Designing a minibinder against a Klebsiella CobW domain protein

The target is a CobW C-terminal domain-containing protein from Klebsiella pneumoniae. Its binding site lies where a helix meets a set of strands, forming a largely hydrophobic surface bordered by charged residues.

Target sequence, possibly one domain of the protein: MFNTSGFMLEEKVVSATPRFHFVAEKQNDVSSIVVELDYPVDISEVSRVMENLLLSFAEQLMRYKGMLWIDGEPNRLLFQGVQRLYSADWDRPWGDETPHSTLVFIGIQLPEEEIRAAFAGLRR

Starting minibinder, 66 residues: SSRIGFALFKFIMALTAENYEQVFETLKSLSKKDVEELKKLAEKNIVDPKLLEKAIEVFKEFEKRQ

Computed backbone of the complex, before any changes:
Amino acid sequence: MFNTSGFMLEEKVVSATPRFHFVAEKQNDVSSIVVELDYPVDISEVSRVMENLLLSFAEQLMRYKGMLWIDGEPNRLLFQGVQRLYSADWDRPWGDETPHSTLVFIGIQLPEEEIRAAFAGLRR
Amino acid sequence: SSRIGFALFKFIMALTAENYEQVFETLKSLSKKDVEELKKLAEKNIVDPKLLEKAIEVFKEFEKRQ
Repeated sequence: MFNTSGFMLEEKVVSATPRFHFVAEKQNDVSSIVVELDYPVDISEVSRVMENLLLSFAEQLMRYKGMLWIDGEPNRLLFQGVQRLYSADWDRPWGDETPHSTLVFIGIQLPEEEIRAAFAGLRR
Repeated sequence: SSRIGFALFKFIMALTAENYEQVFETLKSLSKKDVEELKKLAEKNIVDPKLLEKAIEVFKEFEKRQ
């Protein structure tokens, strides 16, 4: 069974002098929020958090990605969304890796503290 | 089970994105028994009343098409 693989959270590094990232400057209102959790989450509870976030910030959210450590599951859950396009599937098992969750939200004027607080409440 | 929990996650994410093709695709991948369990979990876990109304209409339409 072929699953979504190679899901990587991209980080842009601006290391040029002079700077030629004018597209990034045109997106000064665009921000990204990275949420990292070092504990497993319940899939029903994280579903509830995602529902609330996606509905509350539908007009501001441009794309999102996630790799989740789901309680009781040996495999990573990967998901992503852009506009109405959405995908999710189980990825490879954690194996010897230390499990963790990483979520990235990209949008306009996203409420960072509110988003972080929503996931902090998932701690067991 | 984790199978139904994953279905709930996909259902909610697709429904919230208003991607009804994916919503129905998720339901089609499940047995009749699993669809009934998913309905119960959706009613228990969906917080937004408008989204819940959409979910109920989706389940009605899915049953009609079966």

All structures and binding outcomes here come from calculation rather than experiment. Each variant makes replacements in the working design, the best binder up to that point.

Variant 1. Q: Binder Phe9, in helix 1, nestles among target Ile43, Val46, Ser47, Leu68, Leu77, Phe79 and Ala88. What does p.Phe9Ala do? A: It is predicted to impair binding severely and is dropped. No reliable bound arrangement emerges. The ring bridges the target's helix and strands, and a methyl group probably leaves that hydrophobic space unfilled.

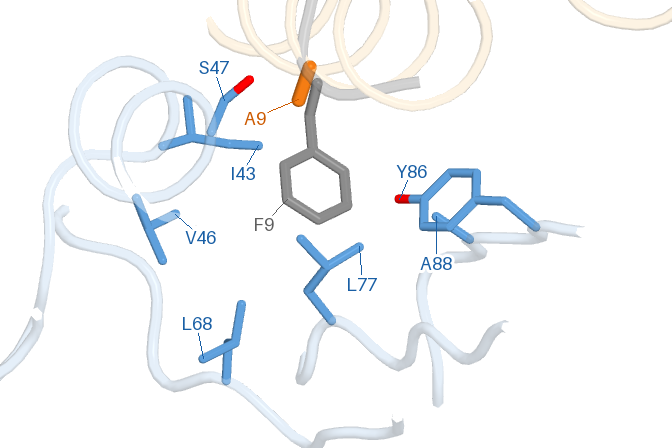
Binder p.Phe9Ala, with the old side chain gray and the new one orange, among blue target residues including Ile43, Leu68 and Leu77. Each close-up shows one of several predicted models, with close polar atoms joined by dashes; only those that persist from model to model count as bonds in the text.

Variant 2. Q: Near Phe9 and its pocket, binder Ile12 in helix 1 rests against target Glu51. How does p.Phe9Leu + p.Ile12Arg fare? A: It greatly underperforms in silico and is discarded. The binder cannot be placed with confidence. Leucine may fill the pocket less fully than a ring, and arginine could be repelled by target Arg48 despite the nearby glutamate, but neither effect is isolated.

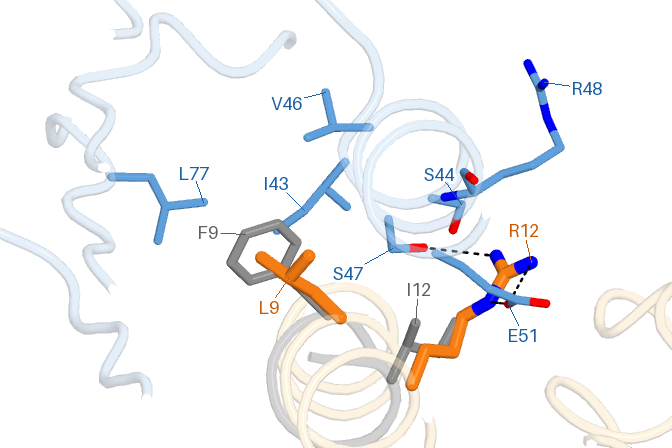
Binder p.Phe9Leu + p.Ile12Arg beside target Ile43, Ser47, Arg48 and Glu51.

Variant 3. Q: Binder Phe9 fills its pocket, while Asn45 in helix 3 only grazes target Ser44, Arg48 and Glu51. What follows from p.Phe9Met + p.Asn45Gln? A: Predicted affinity decreases sharply, so the starting design stays. The new contacts are uncertain. Flexible methionine may be a poor substitute for a flat ring, which fits the other replacements at position 9, although Gln45 could contribute.

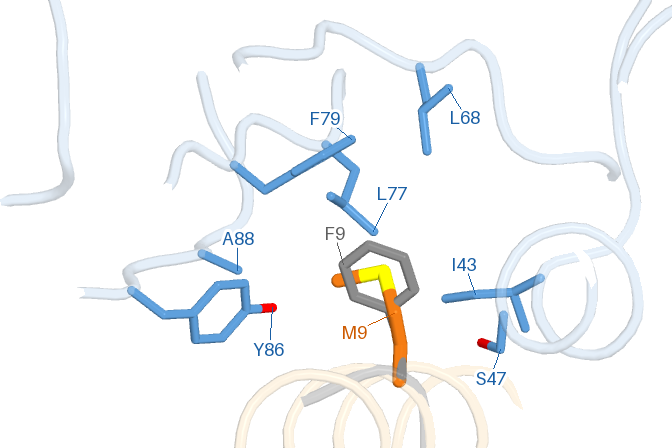
Binder p.Phe9Met, overlaid on the working design's pose, with target Ile43, Leu68, Leu77 and Phe79.

Variant 4. Q: Binder Ala17 ends helix 1 and makes marginal contact with target Arg84. What is the effect of p.Ala17Gly? A: It is expected to hurt greatly and is not kept. No dependable complex is predicted. So slight a contact hardly explains this, but glycine's flexibility may fray the end of the helix.

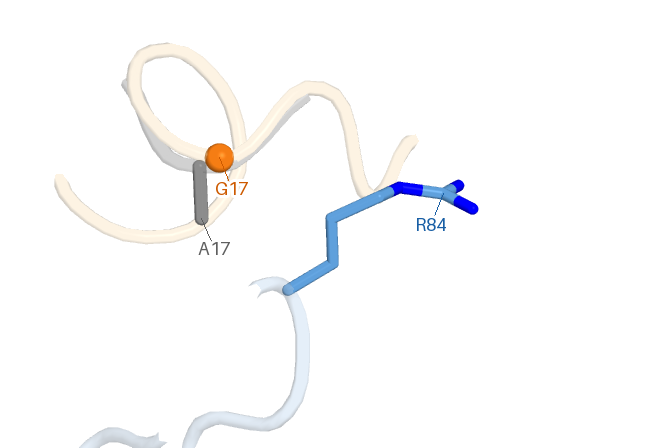
Binder p.Ala17Gly, superimposed on the working design's pose, near target Arg84.

Variant 5. Q: Binder Ala17 brushes target Arg84, and Glu18 in the following loop makes a backbone hydrogen bond to it. What about p.Ala17Thr + p.Glu18Gly? A: The pair is predicted to improve binding, and both replacements enter the working design. Thr17 now lies against Arg84, and Gly18 keeps the backbone bond, though binder Phe9 and Leu51 lose contact with target Leu68 and Leu55, respectively. Threonine's added bulk may improve the fit, or glycine may ease the turn. The credit cannot be divided.

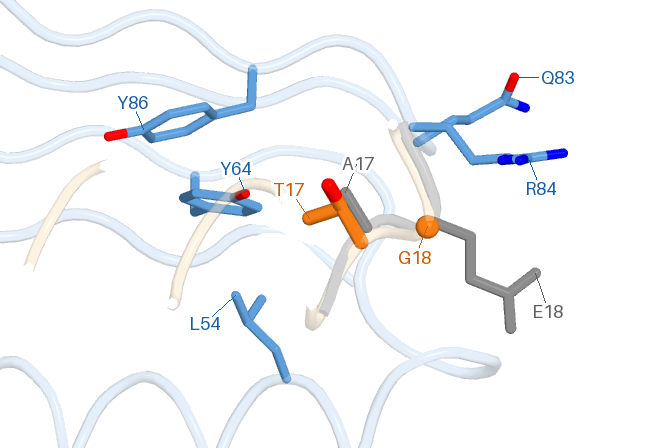
Binder p.Ala17Thr + p.Glu18Gly with target Leu54, Gln83, Arg84 and Tyr86.

Variant 6. Q: Binder Ile46, in the loop after helix 3, scarcely reaches target Glu51. How does p.Ile46Gly compare? A: It is predicted to be highly damaging and is set aside. The binder's position on the target becomes uncertain. The interface contacts offer little explanation, but isoleucine may brace the loop that presents binder residues 47 and 48 to the target helix.

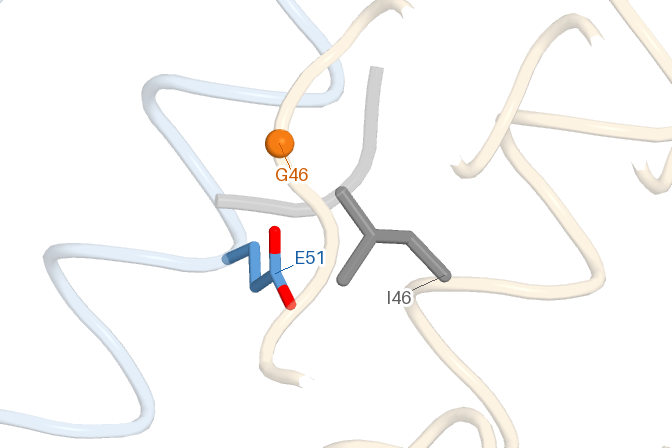
Binder p.Ile46Gly next to target Glu51.

Variant 7. Q: In binder helix 1, Lys10 skims target Tyr86 and Ala88, and Ile12 leans on target Glu51. What does p.Lys10Asn + p.Ile12Phe bring? A: Predicted affinity decreases steeply, and neither replacement is retained. There is no trustworthy pose to inspect. Asparagine favors helices less than lysine does, and phenylalanine may crowd the target helix, so either could be responsible.

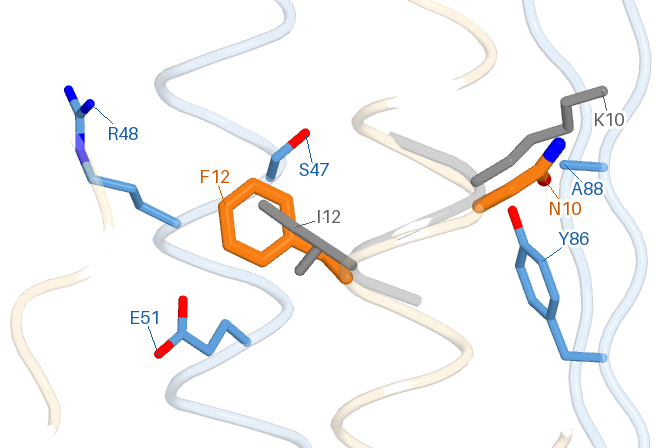
Binder p.Lys10Asn + p.Ile12Phe, overlaid on the working design's pose, with target Ser47, Glu51, Tyr86 and Ala88.

Variant 8. Q: Binder Thr17 meets target Arg84 at the end of helix 1. What happens with p.Thr17Val? A: It is predicted to be tolerated, without a clear gain, so threonine stays. Valine also contacts Arg84, while binder Ile12 loses contact with target Glu51. Valine and threonine share a branched shape, suggesting that shape matters more here than the hydroxyl group.

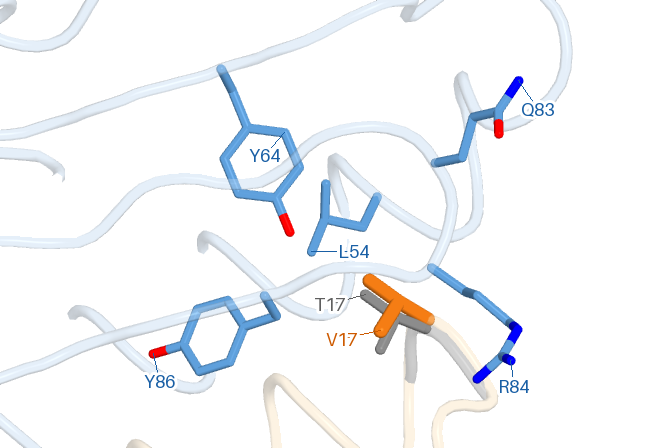
Binder p.Thr17Val among target Leu54, Tyr64, Arg84 and Tyr86.

Variant 9. Q: Binder Phe6, early in helix 1, lies across target strand residues Leu77, Ala88, Asp89 and Trp90. How does p.Phe6Trp perform? A: It underperforms in silico by a wide margin and is rejected. Tryptophan hydrogen-bonds to target Glu73 and reaches Asn75 and Arg76. However, binder residues 6 and 9 both lose target Ala88, and binder Asn19 loses its bond to the backbone of target Arg84. The larger ring may shift the helix, at a cost that its new contacts do not repay.

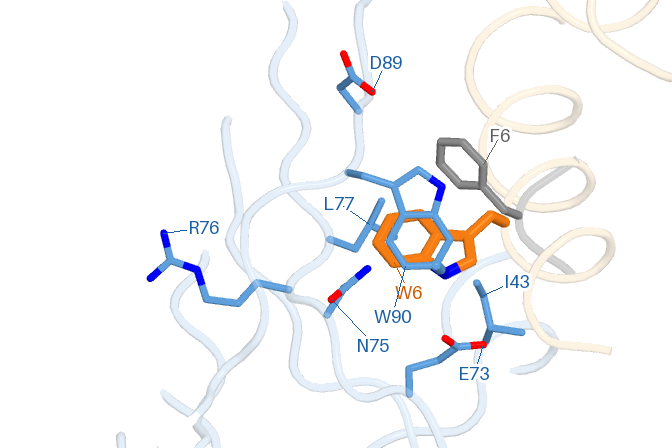
Binder p.Phe6Trp with target Glu73, Asn75, Arg76, Leu77 and Trp90.

Variant 10. Q: Binder Leu8, in helix 1, touches Ser44 on the target helix. What results from p.Leu8Phe? A: It is expected to hurt, and leucine remains. The ring contacts target Ser47 instead of Ser44. These small polar residues probably offer little shelter for a bulky aromatic group.

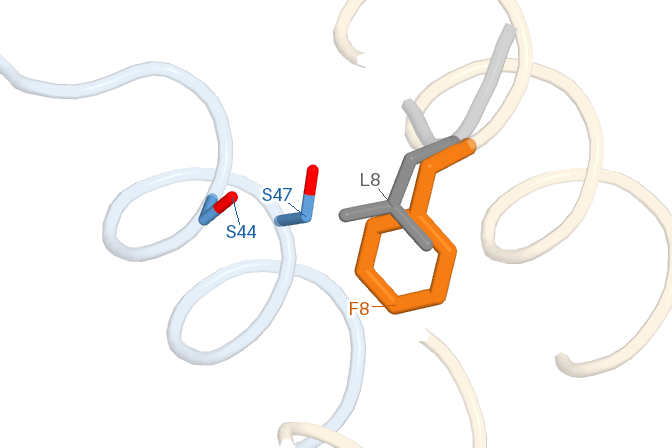
Binder p.Leu8Phe beside target Ser44 and Ser47.

Variant 11. Q: Binder Met13 extends from helix 1 into target Met50, Leu54, Tyr64, Phe79 and Tyr86. What does p.Met13Lys do? A: It is predicted to impair binding greatly, so methionine is kept. No convincing bound structure results. Lysine is also long and flexible, but burying its charge among hydrophobic and aromatic side chains is probably costly.

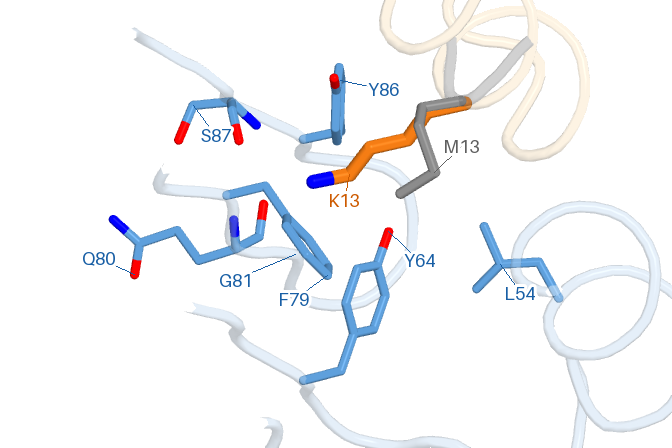
Binder p.Met13Lys, superimposed on the working design's pose, with target Leu54, Tyr64, Phe79 and Tyr86.

Variant 12. Q: Binder loop residue Val47 rests on target Arg48 and makes a backbone hydrogen bond to target Glu51. How does p.Val47Gln fare? A: Predicted affinity increases, and Gln47 joins the working design. It preserves both interactions and adds a hydrogen bond to the backbone of Arg48, although binder Phe9 loses contact with target Val46. A longer side chain ending in an amide seems to suit this polar edge.

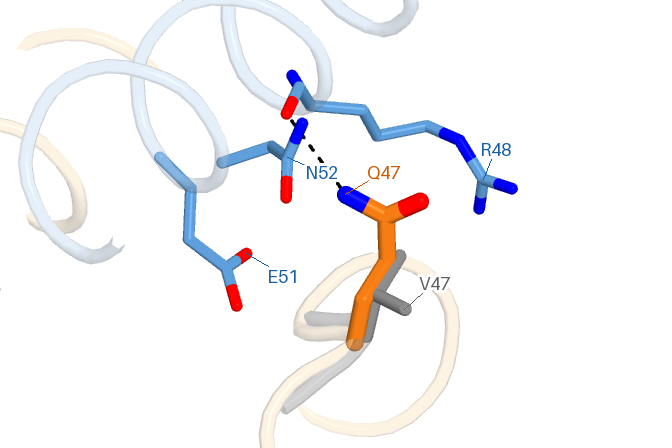
Binder p.Val47Gln near target Arg48, Glu51 and Asn52.

Variant 13. Q: Binder Thr16, late in helix 1, sits against target Leu54 and Leu55. What is the effect of p.Thr16Ala? A: Predicted affinity is essentially unchanged, and the working design keeps threonine. Alanine still touches both leucines. Binder Ser2 gains a hydrogen bond to target Glu73, while binder Phe9 and Thr17 pick up target Val46 and Leu54, respectively. A methyl group appears sufficient for this patch.

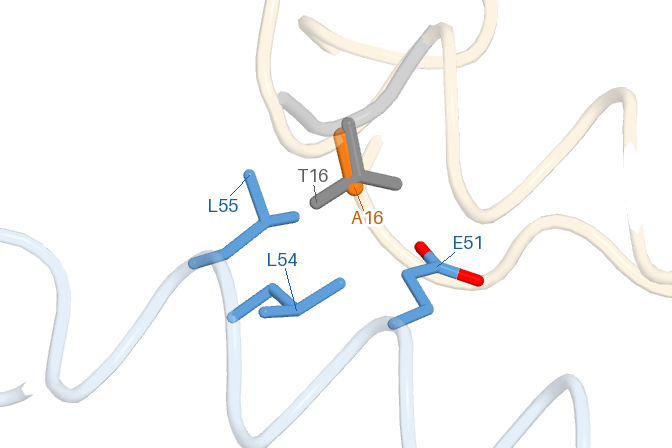
Binder p.Thr16Ala with target Glu51, Leu54 and Leu55.

Variant 14. Q: Binder Ala14, in helix 1, contacts target Tyr86, while loop residue Gln47 hydrogen-bonds to target Arg48 and Glu51. What follows from p.Ala14Met + p.Gln47Leu? A: The combination is predicted to be very damaging and is dropped. Met14 still meets Tyr86, and Leu47 keeps the Arg48 packing and Glu51 bond but cannot make glutamine's side-chain bond. Binder Phe9 trades target Ala88 for Val46, binder Gln22 loses Tyr86, and binder Ser2 gains target Glu73. The missing bond and crowding at position 14 may both contribute.

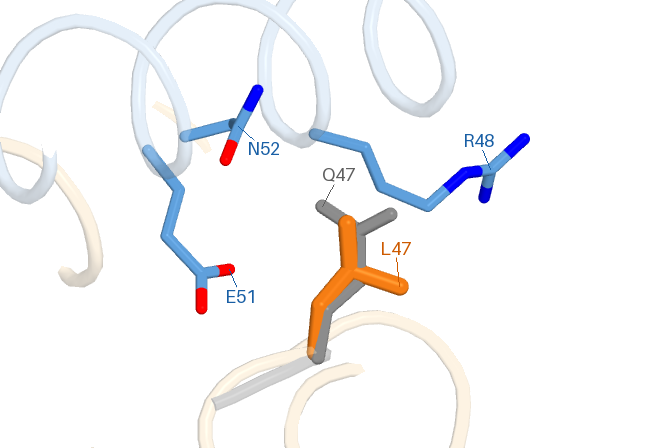
Binder p.Gln47Leu beside target Arg48, Glu51 and Asn52.

Variant 15. Q: Binder Phe6 now touches target Ile43, Leu77, Ala88, Asp89 and Trp90, and binder Leu51 in helix 4 touches target Glu51. What about p.Phe6Met + p.Leu51Phe? A: It underperforms in silico and is not adopted. Met6 loses Ile43 and Ala88, while Phe51 adds target Leu55. Binder Phe9 gains target Leu68, and binder Lys10 gains target Tyr86 and Ala88, but binder Gln47 loses its bond to target Arg48. Methionine's flexibility or a loop disturbed by the new ring could account for the decline.

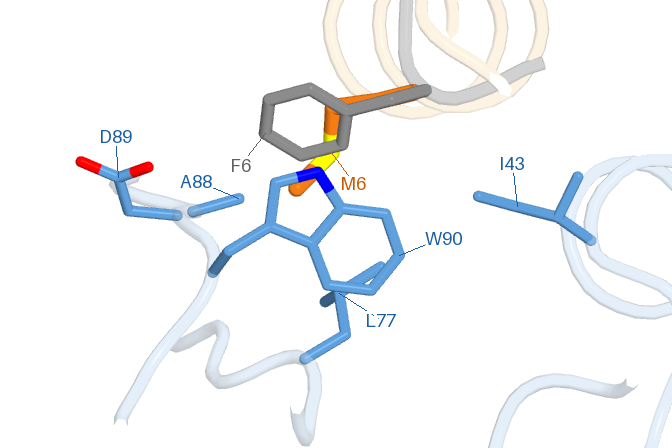
Binder p.Phe6Met among target Ile43, Leu77, Ala88, Asp89 and Trp90.

Variant 16. Q: Binder Phe6 still spans target Ile43, Leu77, Ala88, Asp89 and Trp90. How does p.Phe6Leu compare? A: It is predicted to be advantageous and is carried forward. Leucine retains Leu77, Asp89 and Trp90. Binder Ser2 now meets Trp90 and makes a backbone hydrogen bond to it, and binder Phe9 regains target Val46. Binder Ile12 and Ala14 lose target Glu51 and Tyr86, respectively, and binder Asn19 loses its bond to target Arg84. A compact, branched side chain may let the start of the helix settle closer. Methionine reaches the same partners, so those contacts alone do not explain the gain.

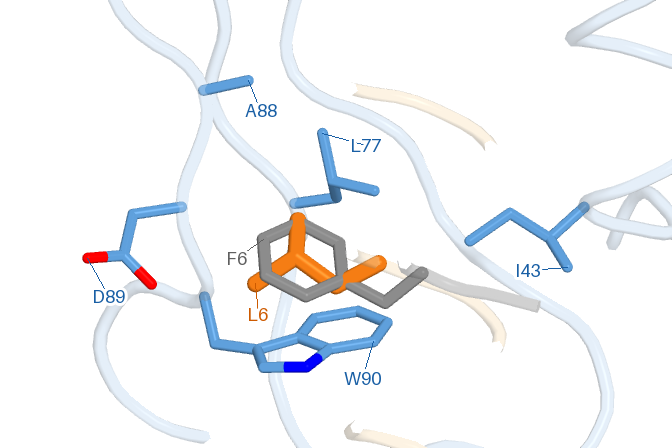
Binder p.Phe6Leu among target Ile43, Leu77, Ala88, Asp89 and Trp90.

The best design overall carries p.Phe6Leu + p.Ala17Thr + p.Glu18Gly + p.Val47Gln. It far outperforms the starting design in silico, and its interface is confidently predicted.

Final sequence: SSRIGLALFKFIMALTTGNYEQVFETLKSLSKKDVEELKKLAEKNIQDPKLLEKAIEVFKEFEKRQ

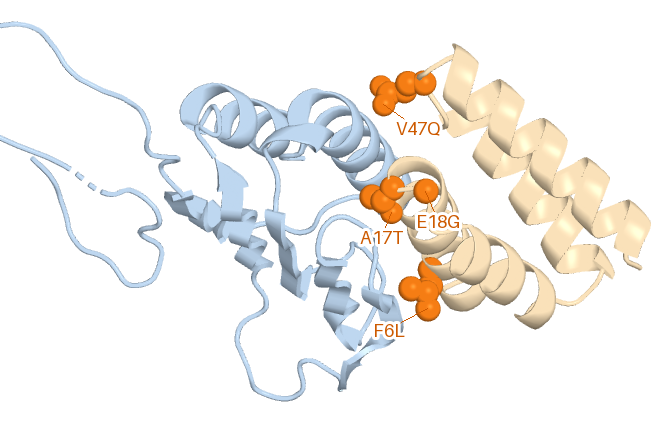
The whole final complex, with the target pale blue, the binder pale orange and side chains that differ from the start as orange spheres.

For this target, the predictions favor a binder helix that lays hydrophobic side chains between the target's helix and strands. Binder Phe9 supplies an aromatic ring to the pocket around target Ile43, Leu77 and Phe79, and binder Met13 supplies an uncharged chain beside target Met50 and Tyr64. Leucine is favored over aromatic residues at binder positions 6 and 8. Small side chains serve at the helix end: threonine or alanine at 16, and threonine or valine at 17, tested alongside Gly18. At the polar edge, binder Gln47 offers an amide to the backbone of target Arg48.

The predictions argue against removing the ring at binder position 9, placing a charge at 13, enlarging the side chain at 6 or 8, or putting glycine at 17 or 46. Those last two positions show that even a residue with little direct contact can matter greatly to predicted binding.